Engineer: The target is a bacterial 7,8-dihydroneopterin aldolase, with this sequence: MSRDIVYIRDLQVETIIGIYDWERKIKQTVSIDIEMATDIAKAAKSDNIEDALNYKAVGKRIIKLVADSEYQLIETMVETIAQIVLKEFNVNWLRLRVSKPGALRGAKDVGIVIERQNAE

The starting binder is a nanobody of 119 residues: EVQLVESGGGVVQPGGSLRLSCAASGSTDDILASAWYRQAPGKQRELVALINRQGNIASADSVKGRFTISRVNAKDTVYLQMNSLRPEDTALYYCYMGIQQGTEVLEYWGQGTLVTVSS

Folding the sequences together gives this model.
């Protein structure tokens, strides 16, 4: 069984994230990657935009959620994004990464990857 | 152990300029944020400006357009350029750094450098 994916890679959003006092006073950039299962065959057959996953709307929704947020934990941010995408868009499975570039010296980024799906 | 050493304070007339510097000495793994705070007599310590590792900057409204924070990563040094100084900027200015050491983030403070703005 194959799984077709629509993806958004390196969606950069400025937000307040972290537990330290200095983190609460300044916006940091987080990077978001999301892969979403979708039915490519239907859209390809009809050539109709309404049969395709609206990844632009997904991206805008994620940007607004994260930019307006002040989470302490990346764990909370990543789970909230996942549940909103599963609930508000016709997406039944996703893989999501949220990371903080420059969070650890010598590392490009440090982050969390989760995989979530709706109950069938 | 990390120690922060400030310099550049002094007495200046209104409208003048000063440049504060702060250097971290000792073994540092990673400086995540650097900042300047100030405390005038009888007042609480307040954030003046902060720069994080990504280069994002936050400043108090009272100093925006007049004070600029910057850093030199190769020297573990942070600067505060203070222009158009006013008598209300008179305070003891403290350097602050949040530094990753192992799995912990530790906070370091300097001893403070006095800035006096008077005619």
């Amino acid at each position: 069984m194959s799984r077709d994916i629509v993806y958004i890679r390196d969606l950069q959003v400025e937000t307040i994230i972290g537990i330290y006092d200095w983190e609460r006073k300044i916006k940091q950039t987080v990077s978001i990657d999301i892969e979403m299962a979708t039915d490519i065959a239907k859209a390809a057959k009809s050539d109709n935009i309404e049969d395709a996953l609206n990844y632009k709307a997904v991206g805008k929704r994620i940007i607004k959620l994260v930019a307006d947020s002040e989470y302490q934990l990346i764990e909370t941010m990543v789970e909230t994004i996942a549940q909103i995408v599963l609930k508000e868009f016709n997406v039944n499975w996703l893989r999501l990464r949220v990371s903080k570039p420059g969070a650890l010296r010598g590392a490009k980024d440090v982050g969390i990857v989760i995989e979530r799906q709706n109950a069938e | 152990e990390v120690q922060l050493v400030e310099s550049g304070g002094g007495v200046v007339q209104p409208g003048g300029s000063l440049r504060l510097s702060c250097a971290a000495s000792g073994s540092t793994d990673d400086i995540l944020a650097s900042a300047w705070y100030r405390q005038a007599p009888g007042k609480q310590r307040e954030l003046v400006a902060l720069i994080n590792r990504q280069g994002n900057i936050a400043s108090a409204d009272s100093v925006k357009g007049r004070f600029t924070i910057s850093r030199v990563n190769a020297k573990d040094t942070v600067y505060l350029q203070m222009n158009s100084l006013r008598p209300e900027d008179t305070a003891l200015y403290y350097c602050y750094m949040g530094i990753q050491q192992g799995t912990e983030v530790l906070e370091y403070w300097g001893q403070g450098t006095l800035v006096t703005v008077s005619s």

How does it sit on the target?

Analyst: The prediction finds no placement it can trust, so no contacts can be assigned. All structures and outcomes here are computed, and none has been measured. Residues are numbered sequentially along each chain, without an antibody numbering scheme.

Engineer: What does arginine in place of Gln101, in the binder's CDR3, do?

Analyst: The mutant ranks about the same. It adds a positive charge but still has no settled position, so the starting sequence remains the working design.

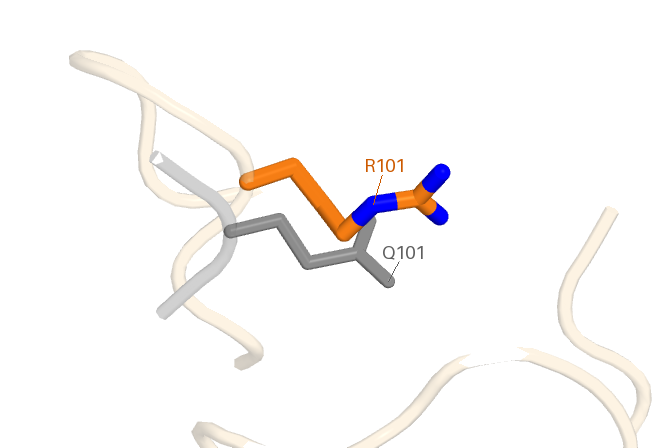
Arginine in place of binder Gln101, with no target residue near enough to draw; close-ups show old side chains in gray, new ones in orange and target residues in blue. The close-ups each come from a single predicted structure, whose polar contacts are dashed; the text follows the consensus of the predictions, so the two can differ.

Engineer: What about serine in place of Asp29 with glutamate in place of Leu32, both in CDR1?

Analyst: Predicted affinity is essentially unchanged. In effect a negative charge moves along the loop, the placement stays uncertain, and neither mutation is kept.

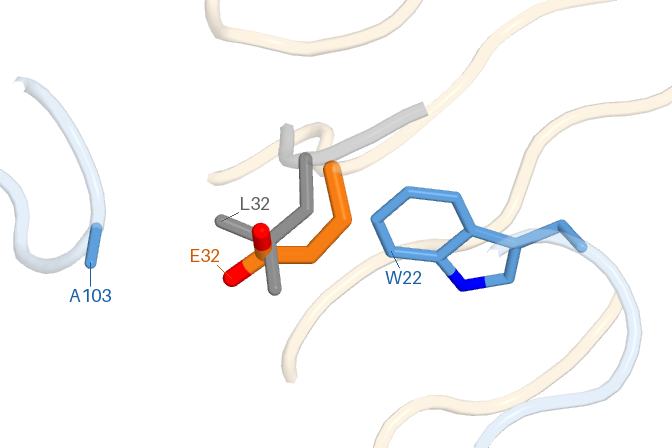
Glutamate in place of binder Leu32, with target Trp22 and Ala103.

Engineer: In CDR2, take tryptophan in place of Arg53 and alanine in place of Gln54.

Analyst: That is a predicted loss, and both are dropped. Two polar side chains become hydrophobic, but without reliable contacts I can't say which matters.

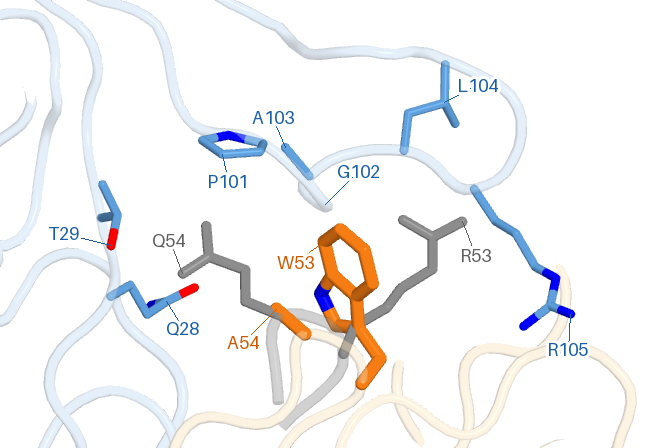
Tryptophan and alanine in place of binder Arg53 and Gln54, with target Gln28, Thr29 and Pro101 through Arg105.

Engineer: And glutamate in place of the binder's Asp29?

Analyst: It ranks about level and isn't adopted. The same charge on a longer side chain leaves the nanobody's position unresolved.

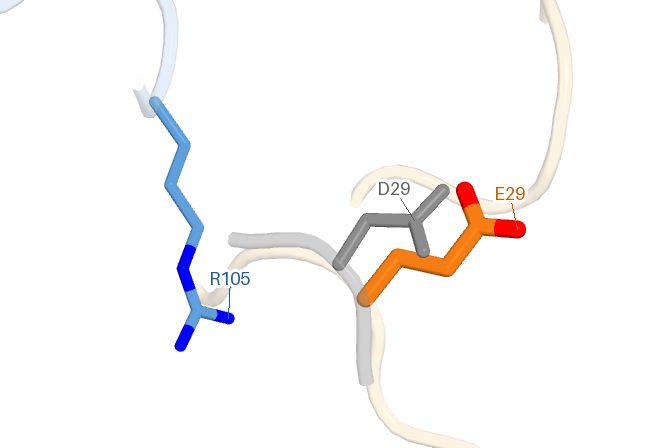
Glutamate in place of binder Asp29, with target Arg105.

Engineer: Suppose we have tryptophan in place of Asp30 in CDR1, and isoleucine in place of Ala58 in CDR2.

Analyst: There is no clear predicted gain or loss. The extra hydrophobic surface yields no dependable placement, and the working design stays as it is.

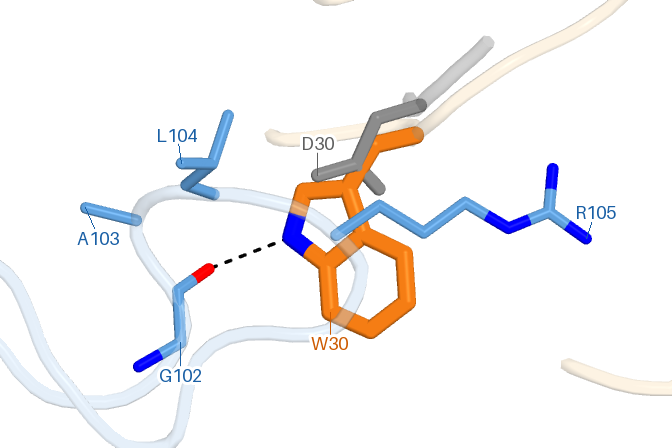
Tryptophan in place of binder Asp30, with target Gly102 through Arg105.

Engineer: How does serine in place of Asp29 fare alone?

Analyst: Predicted affinity hardly moves, so it is set aside. While the binder lacks a settled position, neither removing this charge nor extending it seems to matter.

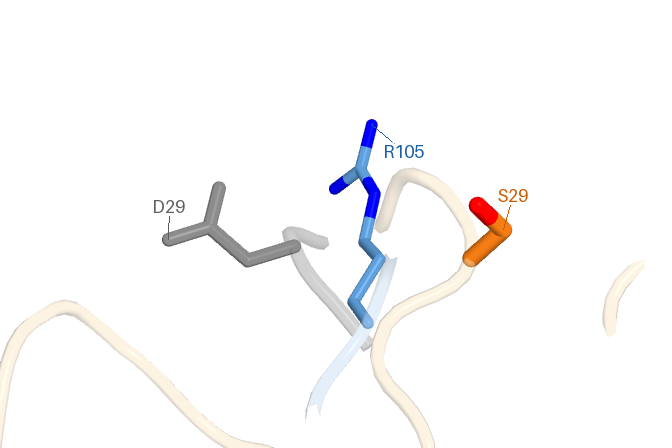
Serine in place of binder Asp29, with target Arg105 and the old binder overlaid on the new pose.

Engineer: What happens with tyrosine in place of Asn52, in CDR2?

Analyst: The mutant ranks worse, so asparagine stays. The ring may be too bulky there, though no trustworthy contacts back that guess.

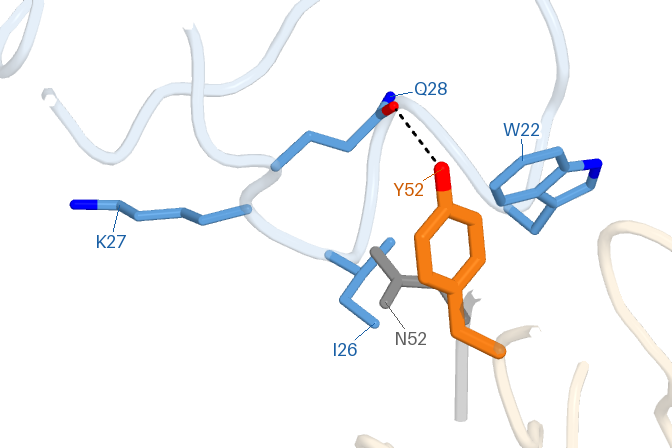
Tyrosine in place of binder Asn52, with target Trp22, Ile26, Lys27 and Gln28.

Engineer: Two residues along, what about tryptophan in place of Gln54?

Analyst: Predicted affinity is lower, and the placement is still unclear. Glutamine stays. Both mutants that replace it rank worse, which may reflect a need for its amide, but only this one isolates the position.

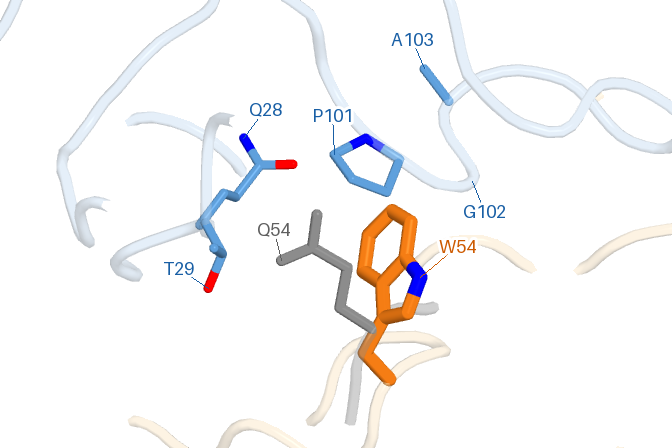
Tryptophan in place of binder Gln54, with target Gln28, Thr29 and Pro101 through Ala103.

Engineer: And aspartate in place of Tyr96, at the base of CDR3?

Analyst: It gives a predicted loss and is discarded. Trading a large ring for a small charged group could disturb the nanobody's own packing, but there is no reliable interface to explain it.

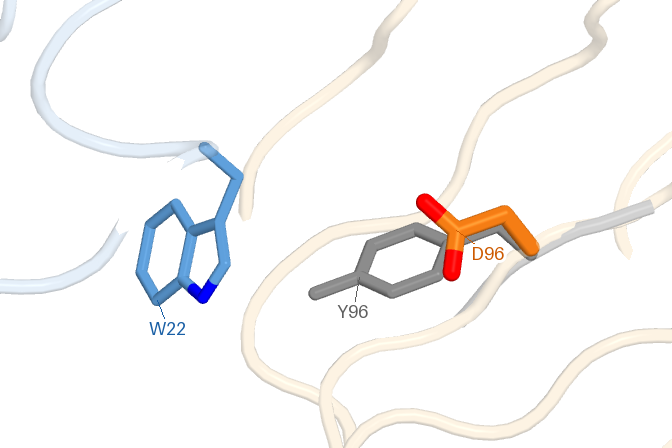
Aspartate in place of binder Tyr96, with target Trp22.

Engineer: Consider tyrosine in place of Thr28 in CDR1, with phenylalanine in place of Gly98 in CDR3.

Analyst: Neither old residue has assignable contacts. The mutant ranks better and becomes the working design, now with a defined position on the target. Binder Phe98 lies against target Tyr20 and Trp22, while binder Tyr28 makes no consistent contact. Glycine has no side chain to offer those aromatics, so the new phenyl ring plausibly anchors the complex. The mutations come together, however, so neither can take sole credit.

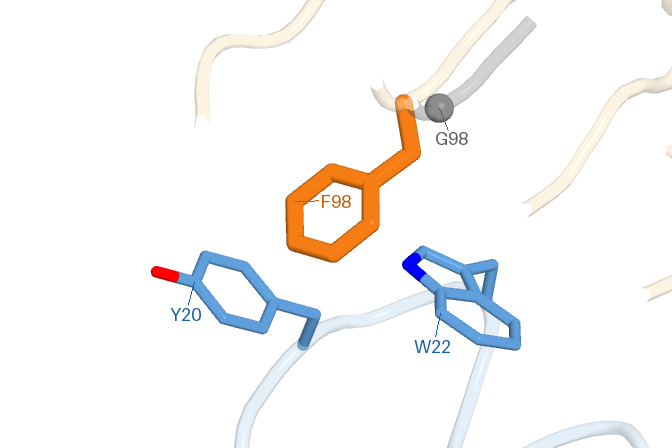
Phenylalanine in place of binder Gly98, with target Tyr20 and Trp22.

Engineer: From there, what does phenylalanine in place of Leu50 in CDR2 do?

Analyst: Leu50 rests against target Trp22 and Ile26. The mutation brings a large predicted loss, and the binder no longer has a reliable placement. Both side chains are hydrophobic, so shape is the likely problem: a rigid ring may not fit where branched leucine does. Leucine stays.

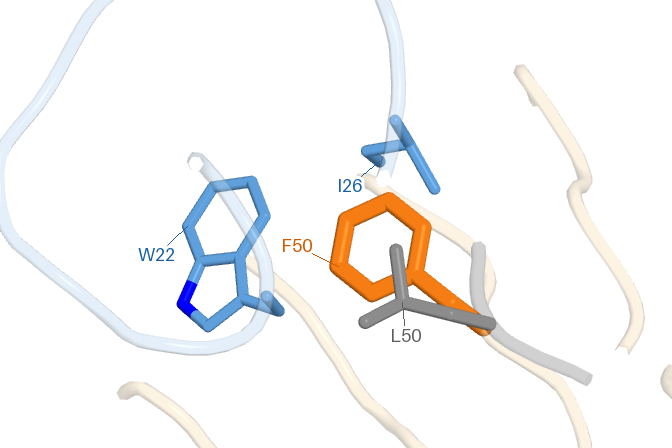
Phenylalanine in place of binder Leu50, with target Trp22 and Ile26.

Engineer: What about arginine in place of Leu32, in CDR1?

Analyst: Leu32 only grazes target Trp22 and Ala103. Predicted affinity is higher with arginine, which joins the working design, yet it grazes the same residues, so its own contacts don't explain the result.

The changes lie elsewhere. Binder Arg53 now meets target Ala103, and binder Asn56 meets target Lys27 and Gln28. Binder Asp29 loses a backbone hydrogen bond to target Arg105, and binder Tyr96 leaves target Trp22. The nanobody may be settling a little differently.

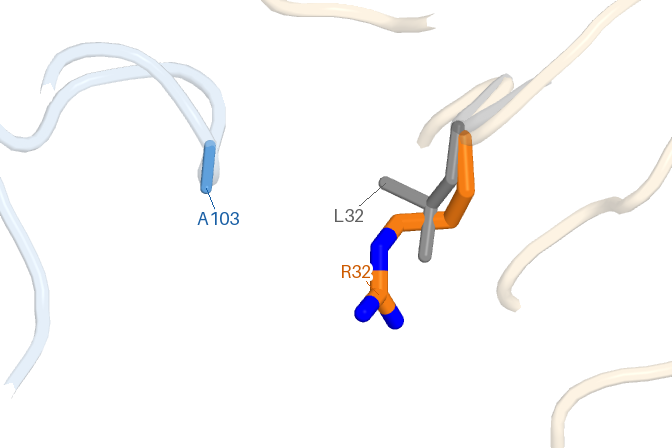
Arginine in place of binder Leu32, with target Ala103.

Engineer: Take leucine in place of Ile57 in CDR2, along with isoleucine in place of Phe98.

Analyst: Ile57 brushes target Ile26, and Phe98 sits against target Tyr20 and Trp22. This mutant ranks far worse, its position becomes uncertain, and both mutations are dropped. I suspect the missing ring, since isoleucine offers less flat surface to those aromatics, but the change at 57 could contribute.

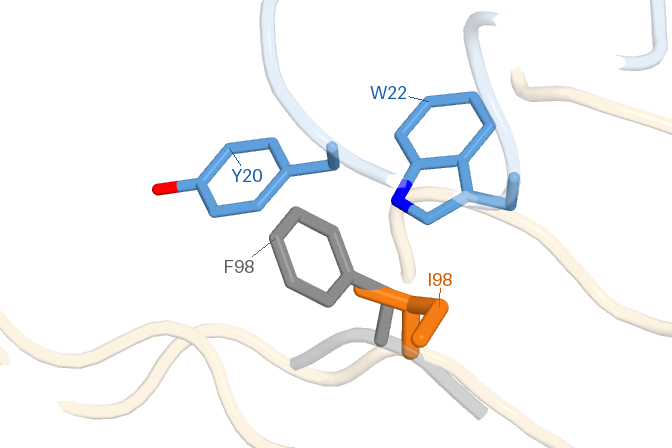
Isoleucine in place of binder Phe98, with target Tyr20 and Trp22.

Engineer: How about tyrosine in place of Arg53, in CDR2?

Analyst: Arg53 lies along target Ala103, Leu104 and Arg105, with its positive charge close to that of Arg105. The mutation is a predicted gain and is carried forward. Tyr53 nestles against target Trp22, Gly102 and Ala103 and hydrogen-bonds to target Gln28.

Around it, binder Arg32 forms a hydrogen bond to the backbone of target Ala103, and binder Asp29 and Tyr96 recover their contacts. Binder Asp30 loses a salt bridge to target Arg105, and binder Asn56 leaves target Lys27 and Gln28.

Relief of charge repulsion probably helps, as does a ring with a polar tip. The earlier tryptophan also removed the charge, in a mutant that ranked worse, but it is bulkier, lacks the hydroxyl, and came with alanine at 54 in a binder with no settled position.

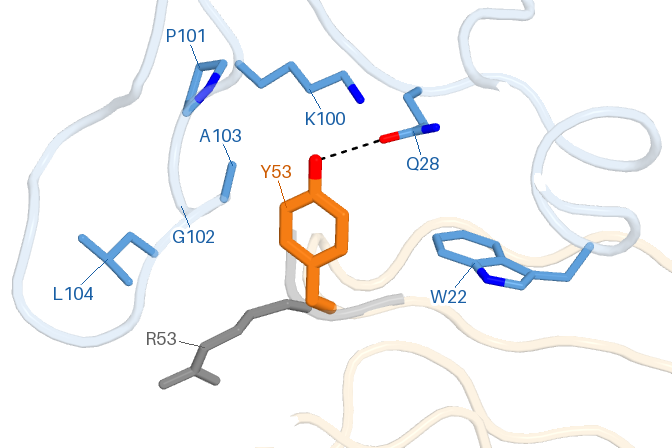
Tyrosine in place of binder Arg53, with target Trp22, Gln28 and Lys100 through Leu104.

Engineer: Back in CDR1, what does tryptophan in place of Asp29 do?

Analyst: Asp29 touches the target through a backbone hydrogen bond to Arg105. The mutant ranks better and becomes the working design. Trp29 keeps that bond and adds packing against target Leu104. Binder Tyr53 and Gln54 also pick up packing against target Gln28, while binder Tyr96 again leaves target Trp22.

A backbone bond can survive a side-chain swap, and the indole probably helps by covering the hydrophobic leucine. Serine and glutamate offer little such surface, though they were tried before the binder had a defined placement.

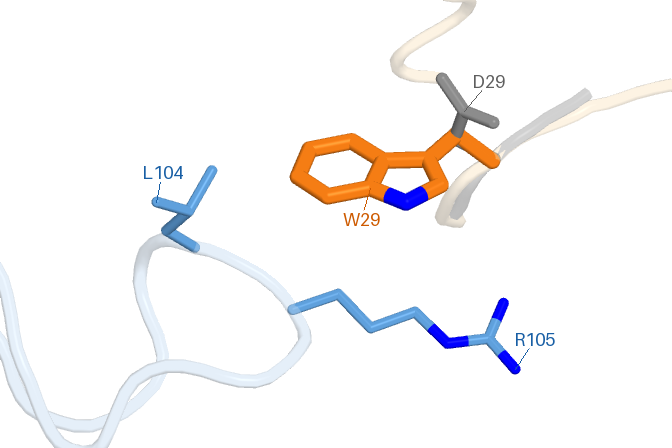
Tryptophan in place of binder Asp29, with target Leu104 and Arg105.

Engineer: And phenylalanine in place of Asn52, combined with isoleucine in place of Phe98?

Analyst: Asn52 fits against target Trp22 and Ile26, and Phe98 against target Tyr20 and Trp22. Predicted affinity is much lower, no dependable placement remains, and neither is kept. Either could be responsible: tyrosine at 52 ranked worse alone, suggesting little room for a ring, and isoleucine at 98 appeared in another large predicted loss.

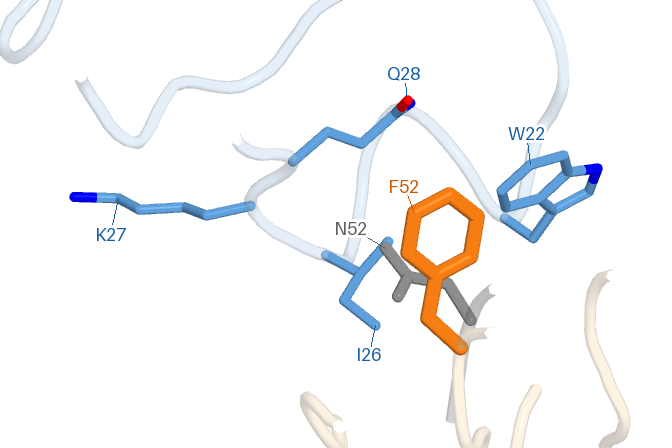
Phenylalanine in place of binder Asn52, with target Trp22, Ile26, Lys27 and Gln28.

Engineer: What about arginine in place of Phe98, on its own?

Analyst: That replaces the ring lying against target Tyr20 and Trp22, and the predicted loss is large. Arg98 still touches Trp22 and forms a salt bridge with target Asp21, but no longer packs against Tyr20. Binder Asn56 gains a hydrogen bond to the backbone of target Lys27, while framework Leu47 loses contact with target Lys25. The new polar bonds apparently cannot make up for the lost packing, so Phe98 stays.

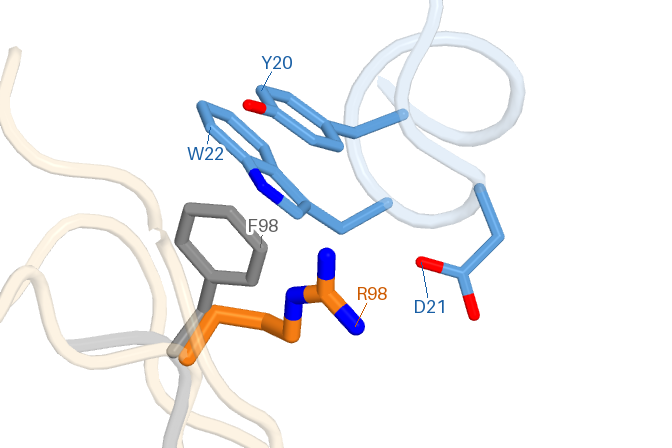
Arginine in place of binder Phe98, with target Tyr20, Asp21 and Trp22.

Engineer: Which design comes out best overall?

Analyst: The one carrying Tyr28, Trp29, Arg32, Tyr53 and Phe98. It ranks far better than the start, though its predicted interface is only moderately confident. Its sequence is: EVQLVESGGGVVQPGGSLRLSCAASGSYWDIRASAWYRQAPGKQRELVALINYQGNIASADSVKGRFTISRVNAKDTVYLQMNSLRPEDTALYYCYMFIQQGTEVLEYWGQGTLVTVSS

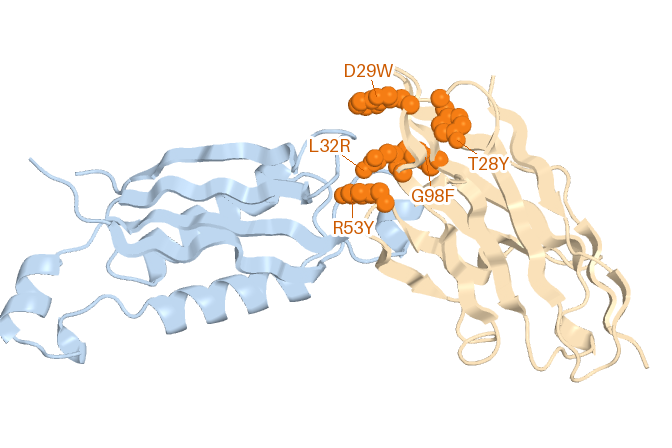
The whole final complex, with the target in pale blue, the binder in pale orange and side chains that differ from the start as orange spheres.

Engineer: So what does this target want from a binder?

Analyst: The predictions favor close packing around the target's helical Trp22 and nearby Tyr20 and Ile26. An aromatic ring at binder position 98 covers Tyr20 and Trp22, while the smaller Leu50 and Asn52 fit against Trp22 and Ile26. Binder Ala33, Asn56, Ala58 and Val105 fill out this patch, and framework Tyr37 and Leu47 engage target Lys25.

Along the target loop from Gly102 to Arg105, they favor a mix of rings and hydrogen bonds. Tyrosine at binder position 53 bridges that loop to target Trp22 and Gln28, tryptophan at 29 covers target Leu104, and arginine at 32 bonds to the backbone of target Gly102 and Ala103. Binder Gln54 adds hydrogen bonds to the backbone of target Thr29 and Pro101.

They disfavor bulky rings at binder positions 50, 52 and 54, aspartate at 96, a positive charge at 53 beside target Arg105, and giving up the ring at 98, even for a salt bridge.